Mutating a helical minibinder against an antitoxin domain protein

The surface covered by this binder combined acidic side chains with exposed tyrosines, polar asparagines and a threonine, and a few hydrophobic residues, spread over helices and loops. It belonged to an antitoxin Xre/MbcA/ParS toxin-binding domain-containing protein from Weeksellaceae.

The target sequence, possibly one domain of that protein: MKKQIKEKGQKSVSSSPRSDCNRYRSVHRRRASNLGCVISNPEIFAINSFTYDDFEKIDLARKGLSYTIIETLSKALGQPIKTVLDLLGIAQTTYNTNKKKESNLSSSSSELVILIIDLINYGIEVFNNENEKFLLWLNTSNVMLRKNTPLCLLDTTIGVNEVKLCLDRIEYGNFA

The starting minibinder, 63 residues long: SYYERRLAAADLPPPDRRRVQMMIRRADELRGEVRELRRRGSPELARRKREYRALLMRIEEEL

Computed backbone of the complex, before any changes:
Amino acid sequence: MKKQIKEKGQKSVSSSPRSDCNRYRSVHRRRASNLGCVISNPEIFAINSFTYDDFEKIDLARKGLSYTIIETLSKALGQPIKTVLDLLGIAQTTYNTNKKKESNLSSSSSELVILIIDLINYGIEVFNNENEKFLLWLNTSNVMLRKNTPLCLLDTTIGVNEVKLCLDRIEYGNFA
Amino acid sequence: SYYERRLAAADLPPPDRRRVQMMIRRADELRGEVRELRRRGSPELARRKREYRALLMRIEEEL
């Protein structure tokens, strides 16, 4: 009688990865395998495994991350590649060329990506591993950020830190 | 919690359900330790996060 109810995290389906994914918030109208950020997704697994200490992060930033991390970050955030490129200040043609050559991001871009990855991991923890709730929050205008979305502030290390302070307030209670 | 709700929706035999329930309780304890280590700025944070994430991955494999 009511067993059918559960299988529905509902989702039916259908169409898929194209411009819908690009403009779409991943919270509520997903298409078939286009589920946004799922824990079992390899891209989220890579992000969740990012547990380096500060000196390891320094070494990673100096060596430079692969340009392929941009796809991982796009899928983890539920955002099109262009959004991630805009955050990093990277032109589409530069991305295409360096991805094909399997080259690395600059040290400054690598540092920003590392900080964004740390922020994603922390935000998912703050939202009790409910990735979709964190991503909704990341995309919602926030009074504590002068009505910016947290996502739009991730284009600078200062902005990433401001978003982290909001997450700290959620996690540890009110400091302002 | 999220994993408790996922476990409730999963169709696991009782022994497996009990095992995963205990894993979820341990994950909650590790999360509290990570939270405290982060608040203190402890150098142990990275290692304990690694343990916590490894346990979450085992839970995901069971669910």

All structures and effects were computed rather than measured, with each effect coming from a comparison of predicted interfaces.

At the start, the binder's first helix lay against target Asn129 and Glu130. Its second helix presented arginines to target Tyr122, Glu125, Glu171 and Tyr172, and its third ran past target Ile39, Phe45, Asn48 and Thr51. Each round applied a pair of binder mutations to the running best, so every outcome belonged to the pair.

Round 1 made p.Arg53Tyr and p.Glu61Arg in helix 3, following which the complex showed improved predicted binding. Binder Arg53 had rested on target Asn48, hydrogen bonded to the Asn121 backbone and formed a salt bridge with Glu125. The tyrosine instead lay against target Asn48 and Thr51 in a shifted pose, and binder Arg5 no longer sat near the like-charged target Lys133. Position 61 made no lasting contact either way. The ring's fit, reduced repulsion or both may have helped. This design became the running best.

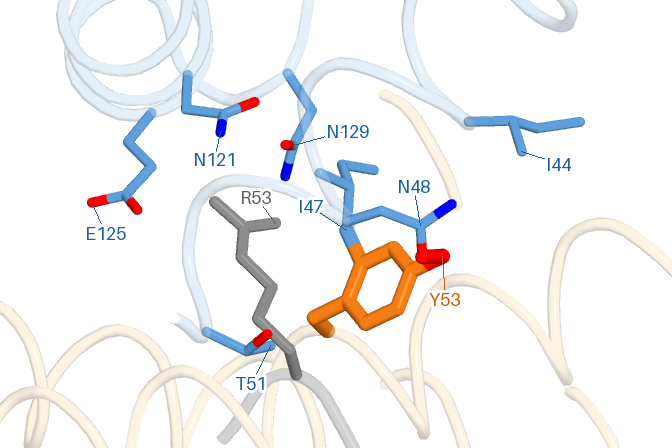
The p.Arg53Tyr site, with the old side chain gray, the new one orange, and target residues including Asn48, Thr51 and Glu125 blue. The close-ups each come from a single predicted structure, whose polar contacts are dashed; the text follows the consensus of the predictions, so the two can differ.

Under p.Arg50Glu and p.Tyr53Asp, in round 2, the interface was predicted to become much weaker. Binder Arg50 had packed against target Thr51 and hydrogen bonded to its backbone, with binder Tyr53 alongside. The variant could not be placed reliably. A carboxylate cannot donate that hydrogen bond, and extra negative charge probably suited this acidic site poorly.

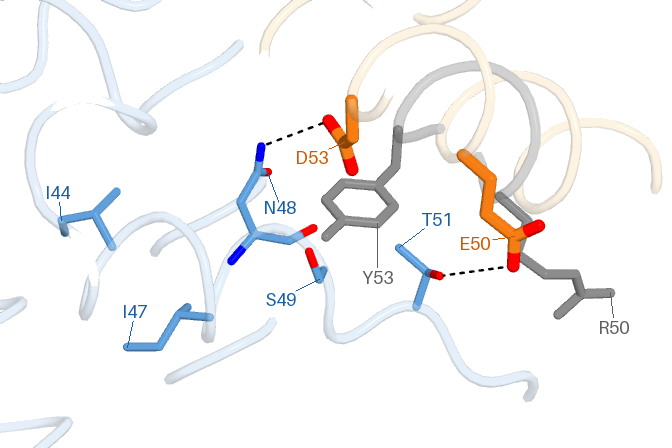
Mutations p.Tyr53Asp and p.Arg50Glu, with target Ile47, Asn48 and Thr51.

If p.Tyr3Glu and p.Arg35Pro were made, round 3 predicted, binding would be severely compromised. Binder Tyr3 had leaned on target Asn129, while binder Arg35 had engaged target Glu171 and Tyr172 through packing, hydrogen bonds and a salt bridge to the glutamate. No dependable pose emerged. Besides removing those side chains, the pair put a proline into helix 2, which may have distorted it.

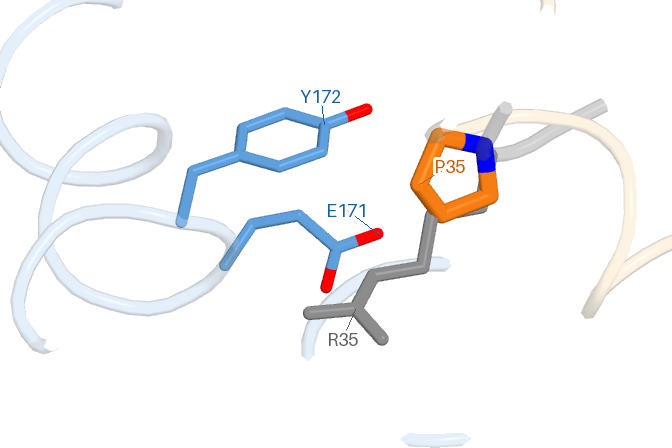
Mutation p.Arg35Pro, overlaid on the earlier pose, with target Glu171 and Tyr172.

Swapping in p.Lys49Ser and p.Arg50Lys in round 4 left a weaker predicted binder. Binder position 49 traded a faint contact with target Glu125 for one with Thr51. Binder Lys50 still lay against that threonine but lost the hydrogen bond to its backbone, and new packing between binder Tyr53 and target Asn121 did not compensate. Positive charge alone may not have been enough at position 50, although the lost charge at 49 could also have mattered.

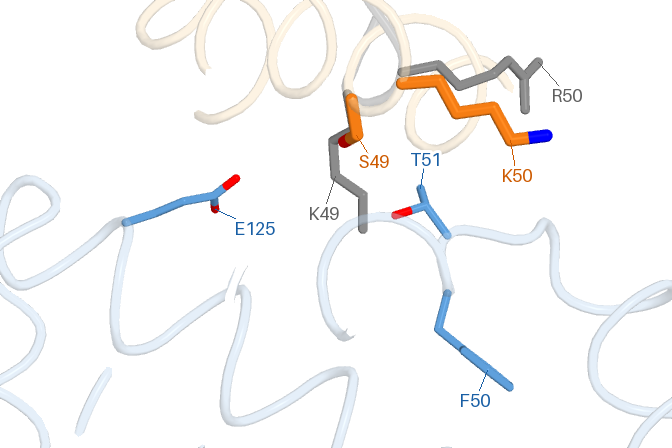
Mutations p.Arg50Lys and p.Lys49Ser, with target Phe50, Thr51 and Glu125.

Following p.Lys49Ala and p.Met57Glu in round 5, the modelled complex showed greatly impaired binding. Binder Ala49 only grazed target Thr51, and binder Glu57 brushed target Phe45, where the methionine had no steady contact in the running best. The pose moved and helix 2 lost contacts. Binder Arg31 gained a hydrogen bond to target Asn128 but gave up its Glu125 packing and Glu171 salt bridge, while binder Arg35 stopped packing against target Tyr172.

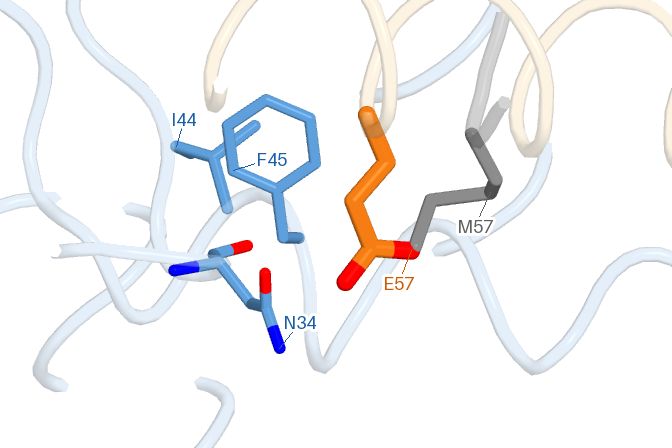
Mutation p.Met57Glu, with target Asn34, Ile44 and Phe45.

Round 6 brought p.Tyr53Asp and p.Glu60Asn, under which the computed interface became far weaker. Binder Tyr53 had covered target Asn48 and Thr51, whereas binder Glu60 had hardly reached target Ser40. The variant's placement was uncertain. As in round 2, a short, charged aspartate was plausibly a poor substitute for a broad ring, though it was never tested alone.

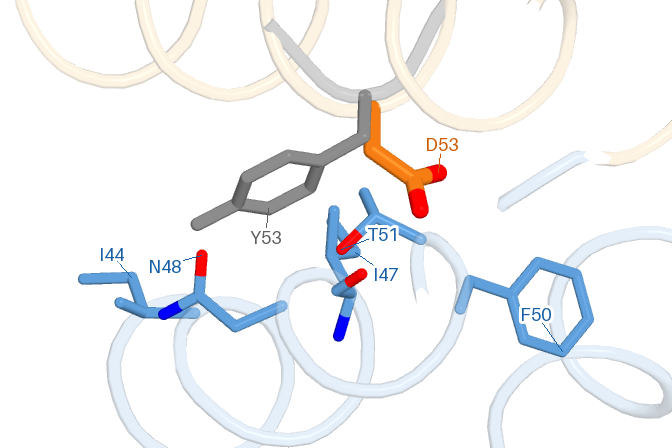
Mutation p.Tyr53Asp, overlaid on the earlier pose, with target Asn48, Phe50 and Thr51.

Were p.Arg39Met and p.Arg50Asn made, as in round 7, binding would be expected to suffer badly. Binder Arg39 had rested against target Tyr172, and binder Arg50 had held the backbone of target Thr51. No convincing arrangement remained. Asparagine can donate hydrogen bonds but may have been too short here, and both mutations removed positive charge.

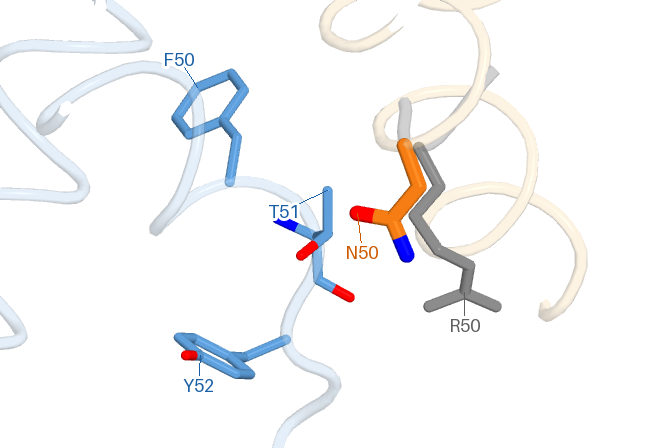
Mutation p.Arg50Asn, overlaid on the earlier pose, with target Phe50, Thr51 and Tyr52.

In round 8, swapping in p.Arg35Leu and p.Tyr53Leu gave a much weaker binder in the prediction, with no trustworthy pose. Leucine suits a helix, but it could not reproduce the salt bridge from binder Arg35 to target Glu171. Nor did it offer the flat face that binder Tyr53 had set against target Asn48 and Thr51. Hydrophobic bulk seemed an inadequate replacement at these polar spots.

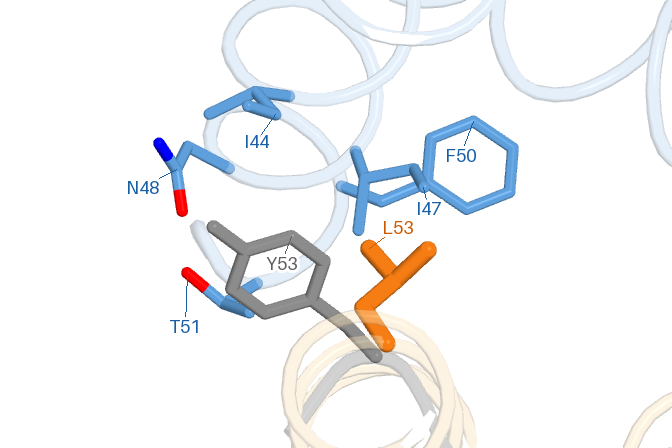
Mutation p.Tyr53Leu, overlaid on the earlier pose, with target Ile47, Asn48 and Thr51.

After p.Met57Leu and p.Glu60Leu in round 9, the complex showed sharply impaired predicted binding. Binder Met57 had lacked a steady partner and binder Glu60 had only skimmed target Ser40, yet the variant could not be positioned with confidence. The contacts did not explain this result.

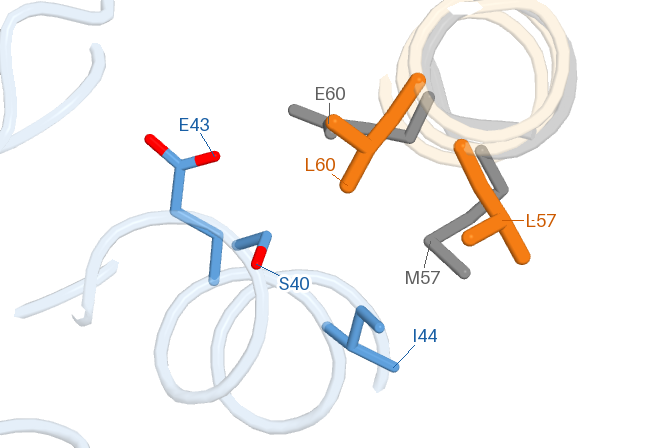
Mutations p.Met57Leu and p.Glu60Leu, overlaid on the earlier pose, with target Ser40, Glu43 and Ile44.

Under p.Gly32Ala and p.Lys49Arg, in round 10, the interface was predicted to become stronger. Binder Lys49 had only brushed target Glu125, but the arginine formed salt bridges with target Asp118 and Glu125. The pose shifted, and binder Tyr53 now packed against and hydrogen bonded to that same Glu125. Arginine's longer reach and broad charged group probably suited this acidic patch. Binder Ala32, like the glycine before it, had no steady target contact, but may have stabilized helix 2. Both mutations joined the running best.

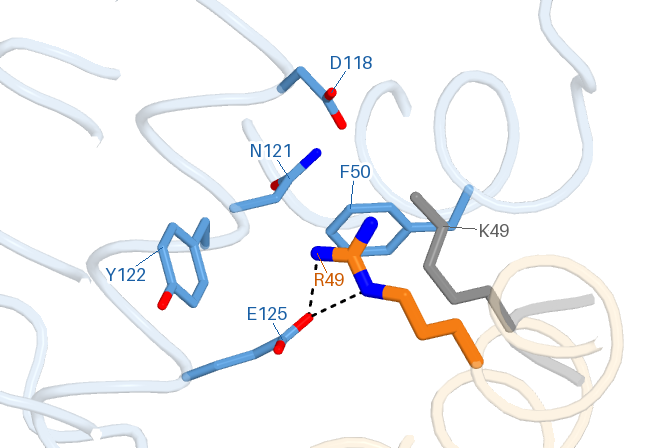
Mutation p.Lys49Arg, with target Asp118, Tyr122 and Glu125.

If p.Arg49Ala and p.Tyr53Arg were made, according to the round 11 prediction, binding would be heavily compromised. Alanine could not keep the salt bridges to target Asp118 and Glu125, and the tyrosine's hold on that glutamate was removed too. No reliable pose was found, so restoring the original arginine at binder position 53 apparently could not stand in for the one at 49.

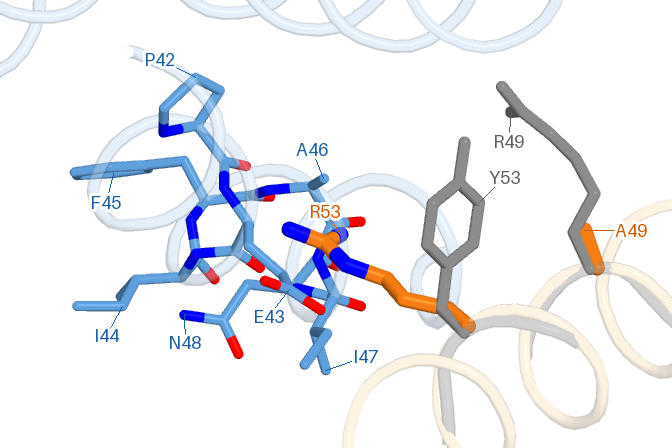
Mutations p.Tyr53Arg and p.Arg49Ala, overlaid on the earlier pose, with target Ile44, Phe45 and Asn48.

Swapping in p.Glu60Gln and p.Arg61Trp in round 12 left a far weaker predicted binder. Binder Glu60 had made only glancing contact with target Ile39, and binder Arg61 had no consistent partner. The variant's position was unresolved, and those sparse contacts offered no explanation.

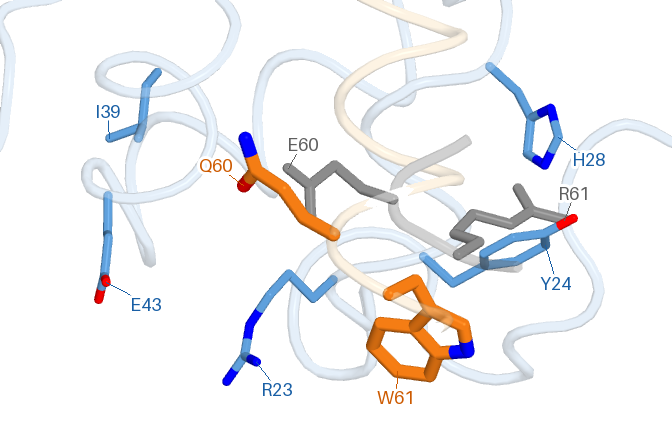
Mutations p.Arg61Trp and p.Glu60Gln, with target Tyr24, His28 and Ile39.

Following p.Tyr53His and p.Leu56Arg in round 13, the modelled complex showed much poorer binding. Locally it looked reasonable: binder His53 kept a hydrogen bond to target Glu125 and packed against Thr51, Asn121 and Glu125. Binder Arg56 lay against and hydrogen bonded to target Asn129, which the leucine had scarcely reached. However, the pose shifted and binder Arg31 lost its packing against target Glu125. Added contacts at the mutated positions did not guarantee a better interface overall.

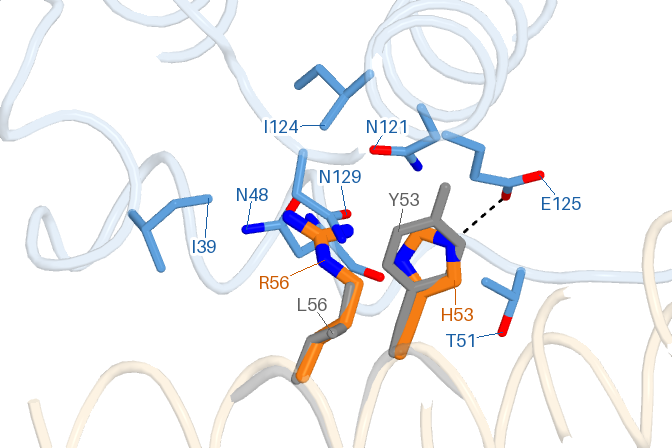
Mutations p.Tyr53His and p.Leu56Arg, with the old binder overlaid on the new pose, beside target Thr51, Glu125 and Asn129.

Round 14 introduced p.Arg35Leu and p.Arg49Glu, under which the computed interface became much weaker. The pair removed the salt bridges from binder Arg35 to target Glu171 and from binder Arg49 to target Asp118 and Glu125, and no credible pose remained. A glutamate facing those last acidic residues would probably have been repelled.

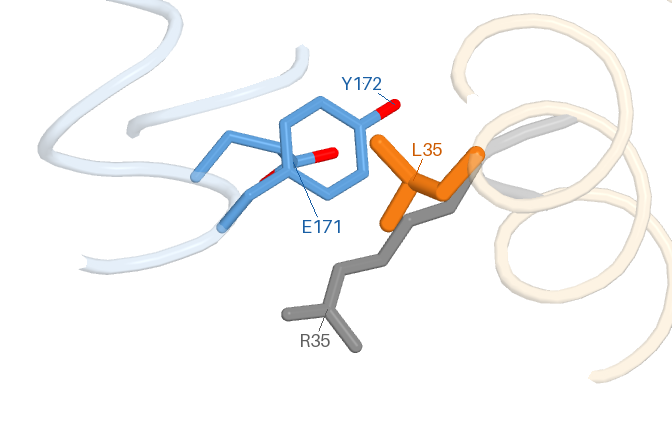
Mutation p.Arg35Leu, overlaid on the earlier pose, with target Glu171 and Tyr172.

Were p.Tyr3Lys and p.Arg50His made, as in round 15, binding would be expected to fall steeply. The binder gave up the ring that lay on target Asn129 and the arginine that reached the backbone of target Thr51, and its placement became uncertain. Histidine, shorter and mostly neutral, may have been unable to do that arginine's job.

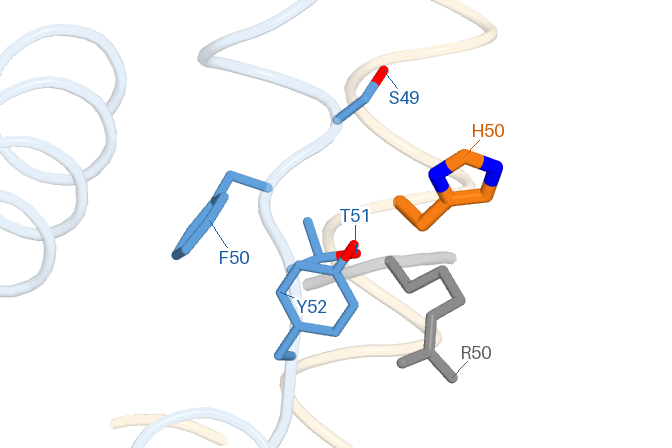
Mutation p.Arg50His, with target Phe50, Thr51 and Tyr52.

In round 16, swapping in p.Glu62Gln and p.Leu63Met produced a much weaker binder in the prediction. Neither original residue, at the binder's C-terminus, had touched the target steadily. Afterwards binder Gln62 still did not, while binder Met63 grazed target Arg25 and Arg29 in a shifted pose. Such small contact changes did not account for so large a loss.

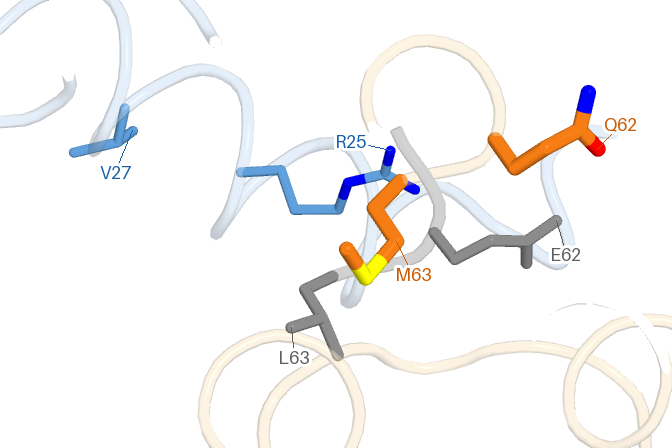
Mutations p.Leu63Met and p.Glu62Gln, with target Arg25 and Val27.

After p.Ala46Val and p.Arg50Ser in round 17, the complex showed impaired predicted binding. Binder Val46 lightly met target Thr51 and Tyr52, where the alanine had no steady contact, and binder Arg49 gained packing against target Glu125. Binder Ser50, however, hardly reached target Thr51. Losing the arginine's packing and backbone hydrogen bond there probably outweighed the gains.

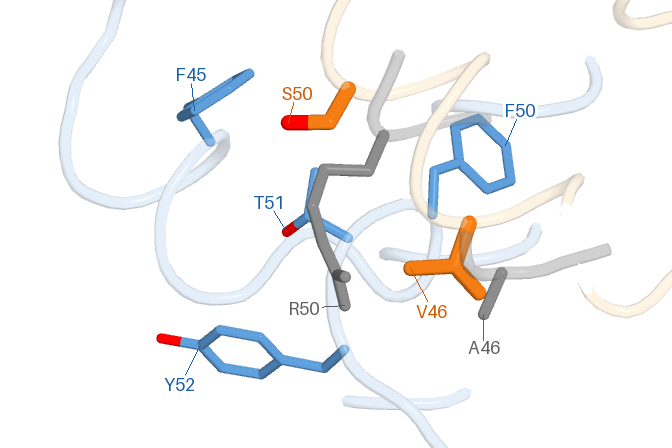
Mutations p.Arg50Ser and p.Ala46Val, with target Phe45, Thr51 and Tyr52.

Under p.Leu56Ile and p.Arg61Ala, in round 18, the interface was predicted to become far weaker. Binder position 56 still only brushed target Asn129, and binder position 61 still lacked a steady partner. As in round 13, the pose moved and binder Arg31 stopped packing against target Glu125. The effect may have been indirect, since contacts at the mutated sites did not explain it.

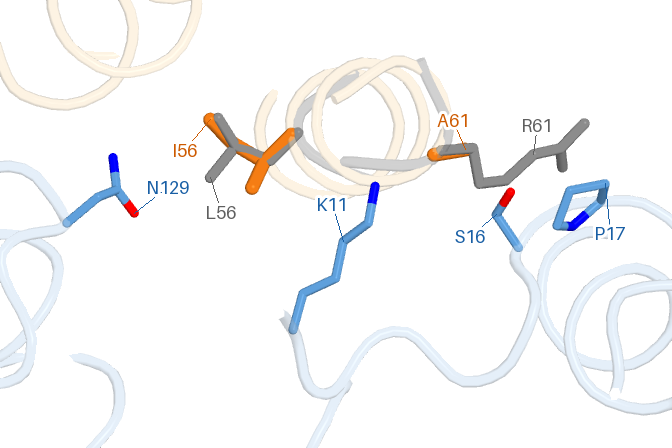
Mutations p.Leu56Ile and p.Arg61Ala, with the old binder overlaid on the new pose, beside target Ser16, Pro17 and Asn129.

If p.Arg5Ile and p.Arg6Ser were made, round 19 predicted, binding would be greatly compromised. Binder Arg5 had formed a salt bridge with target Glu130, while binder Arg6 had no lasting contact. The variant had no well-defined pose, perhaps because helix 1 had lost its charge pairing and the binder had become less positive.

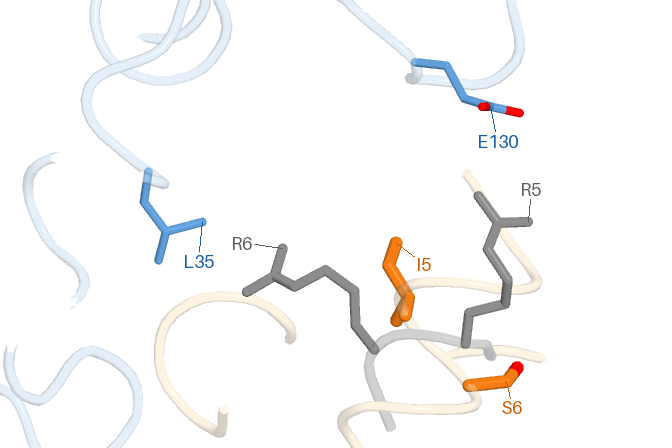
Mutations p.Arg5Ile and p.Arg6Ser, overlaid on the earlier pose, with target Leu35 and Glu130.

The overall best was the design from round 10, carrying p.Gly32Ala, p.Lys49Arg, p.Arg53Tyr and p.Glu61Arg. Its predicted binding was far better than that of the starting design, and its interface was modelled with confidence.

The final sequence: SYYERRLAAADLPPPDRRRVQMMIRRADELRAEVRELRRRGSPELARRRREYYALLMRIEREL

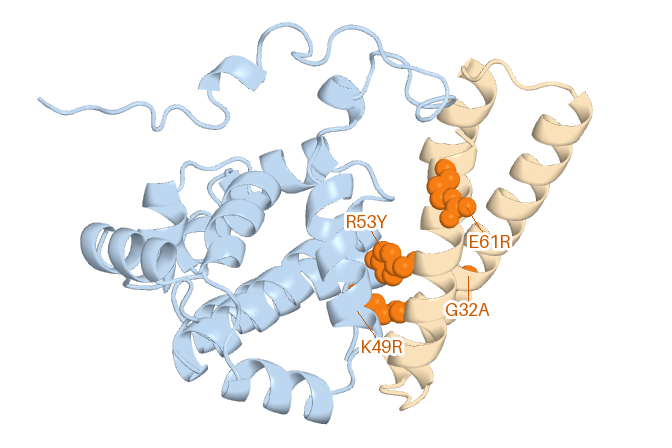
The whole final complex, with the target pale blue, the binder pale orange, and side chains that differ from the start as orange spheres.

The predictions favored a binder that met this target's acidic residues with arginines. On helix 2, binder Arg31 and Arg35 paired with target Glu171, binder Arg38 paired with target Glu125 while lying against Tyr122, and binder Arg35 and Arg39 rested on target Tyr172. On helix 3, binder Arg49 bridged target Asp118 and Glu125, and binder Arg50 reached the backbone of target Thr51, which neither lysine nor serine managed. On helix 1, binder Arg5 paired with target Glu130. Tyrosines completed the favored interface, with binder Tyr2, Tyr3 and Tyr52 around target Asn129, and binder Tyr53 offering packing and a hydrogen bond to target Glu125.

The predictions disfavored pairs that put acidic residues at binder positions 3, 49, 50, 53 or 57, shortened the contacting arginines, or placed proline or leucine at position 35. Once Arg61 was in place, every further change tried among binder positions 56 to 63 also came with a large predicted loss, so sparse contact did not mark a position as free to vary. Because mutations always came in pairs, these preferences remained inferences about the individual side chains.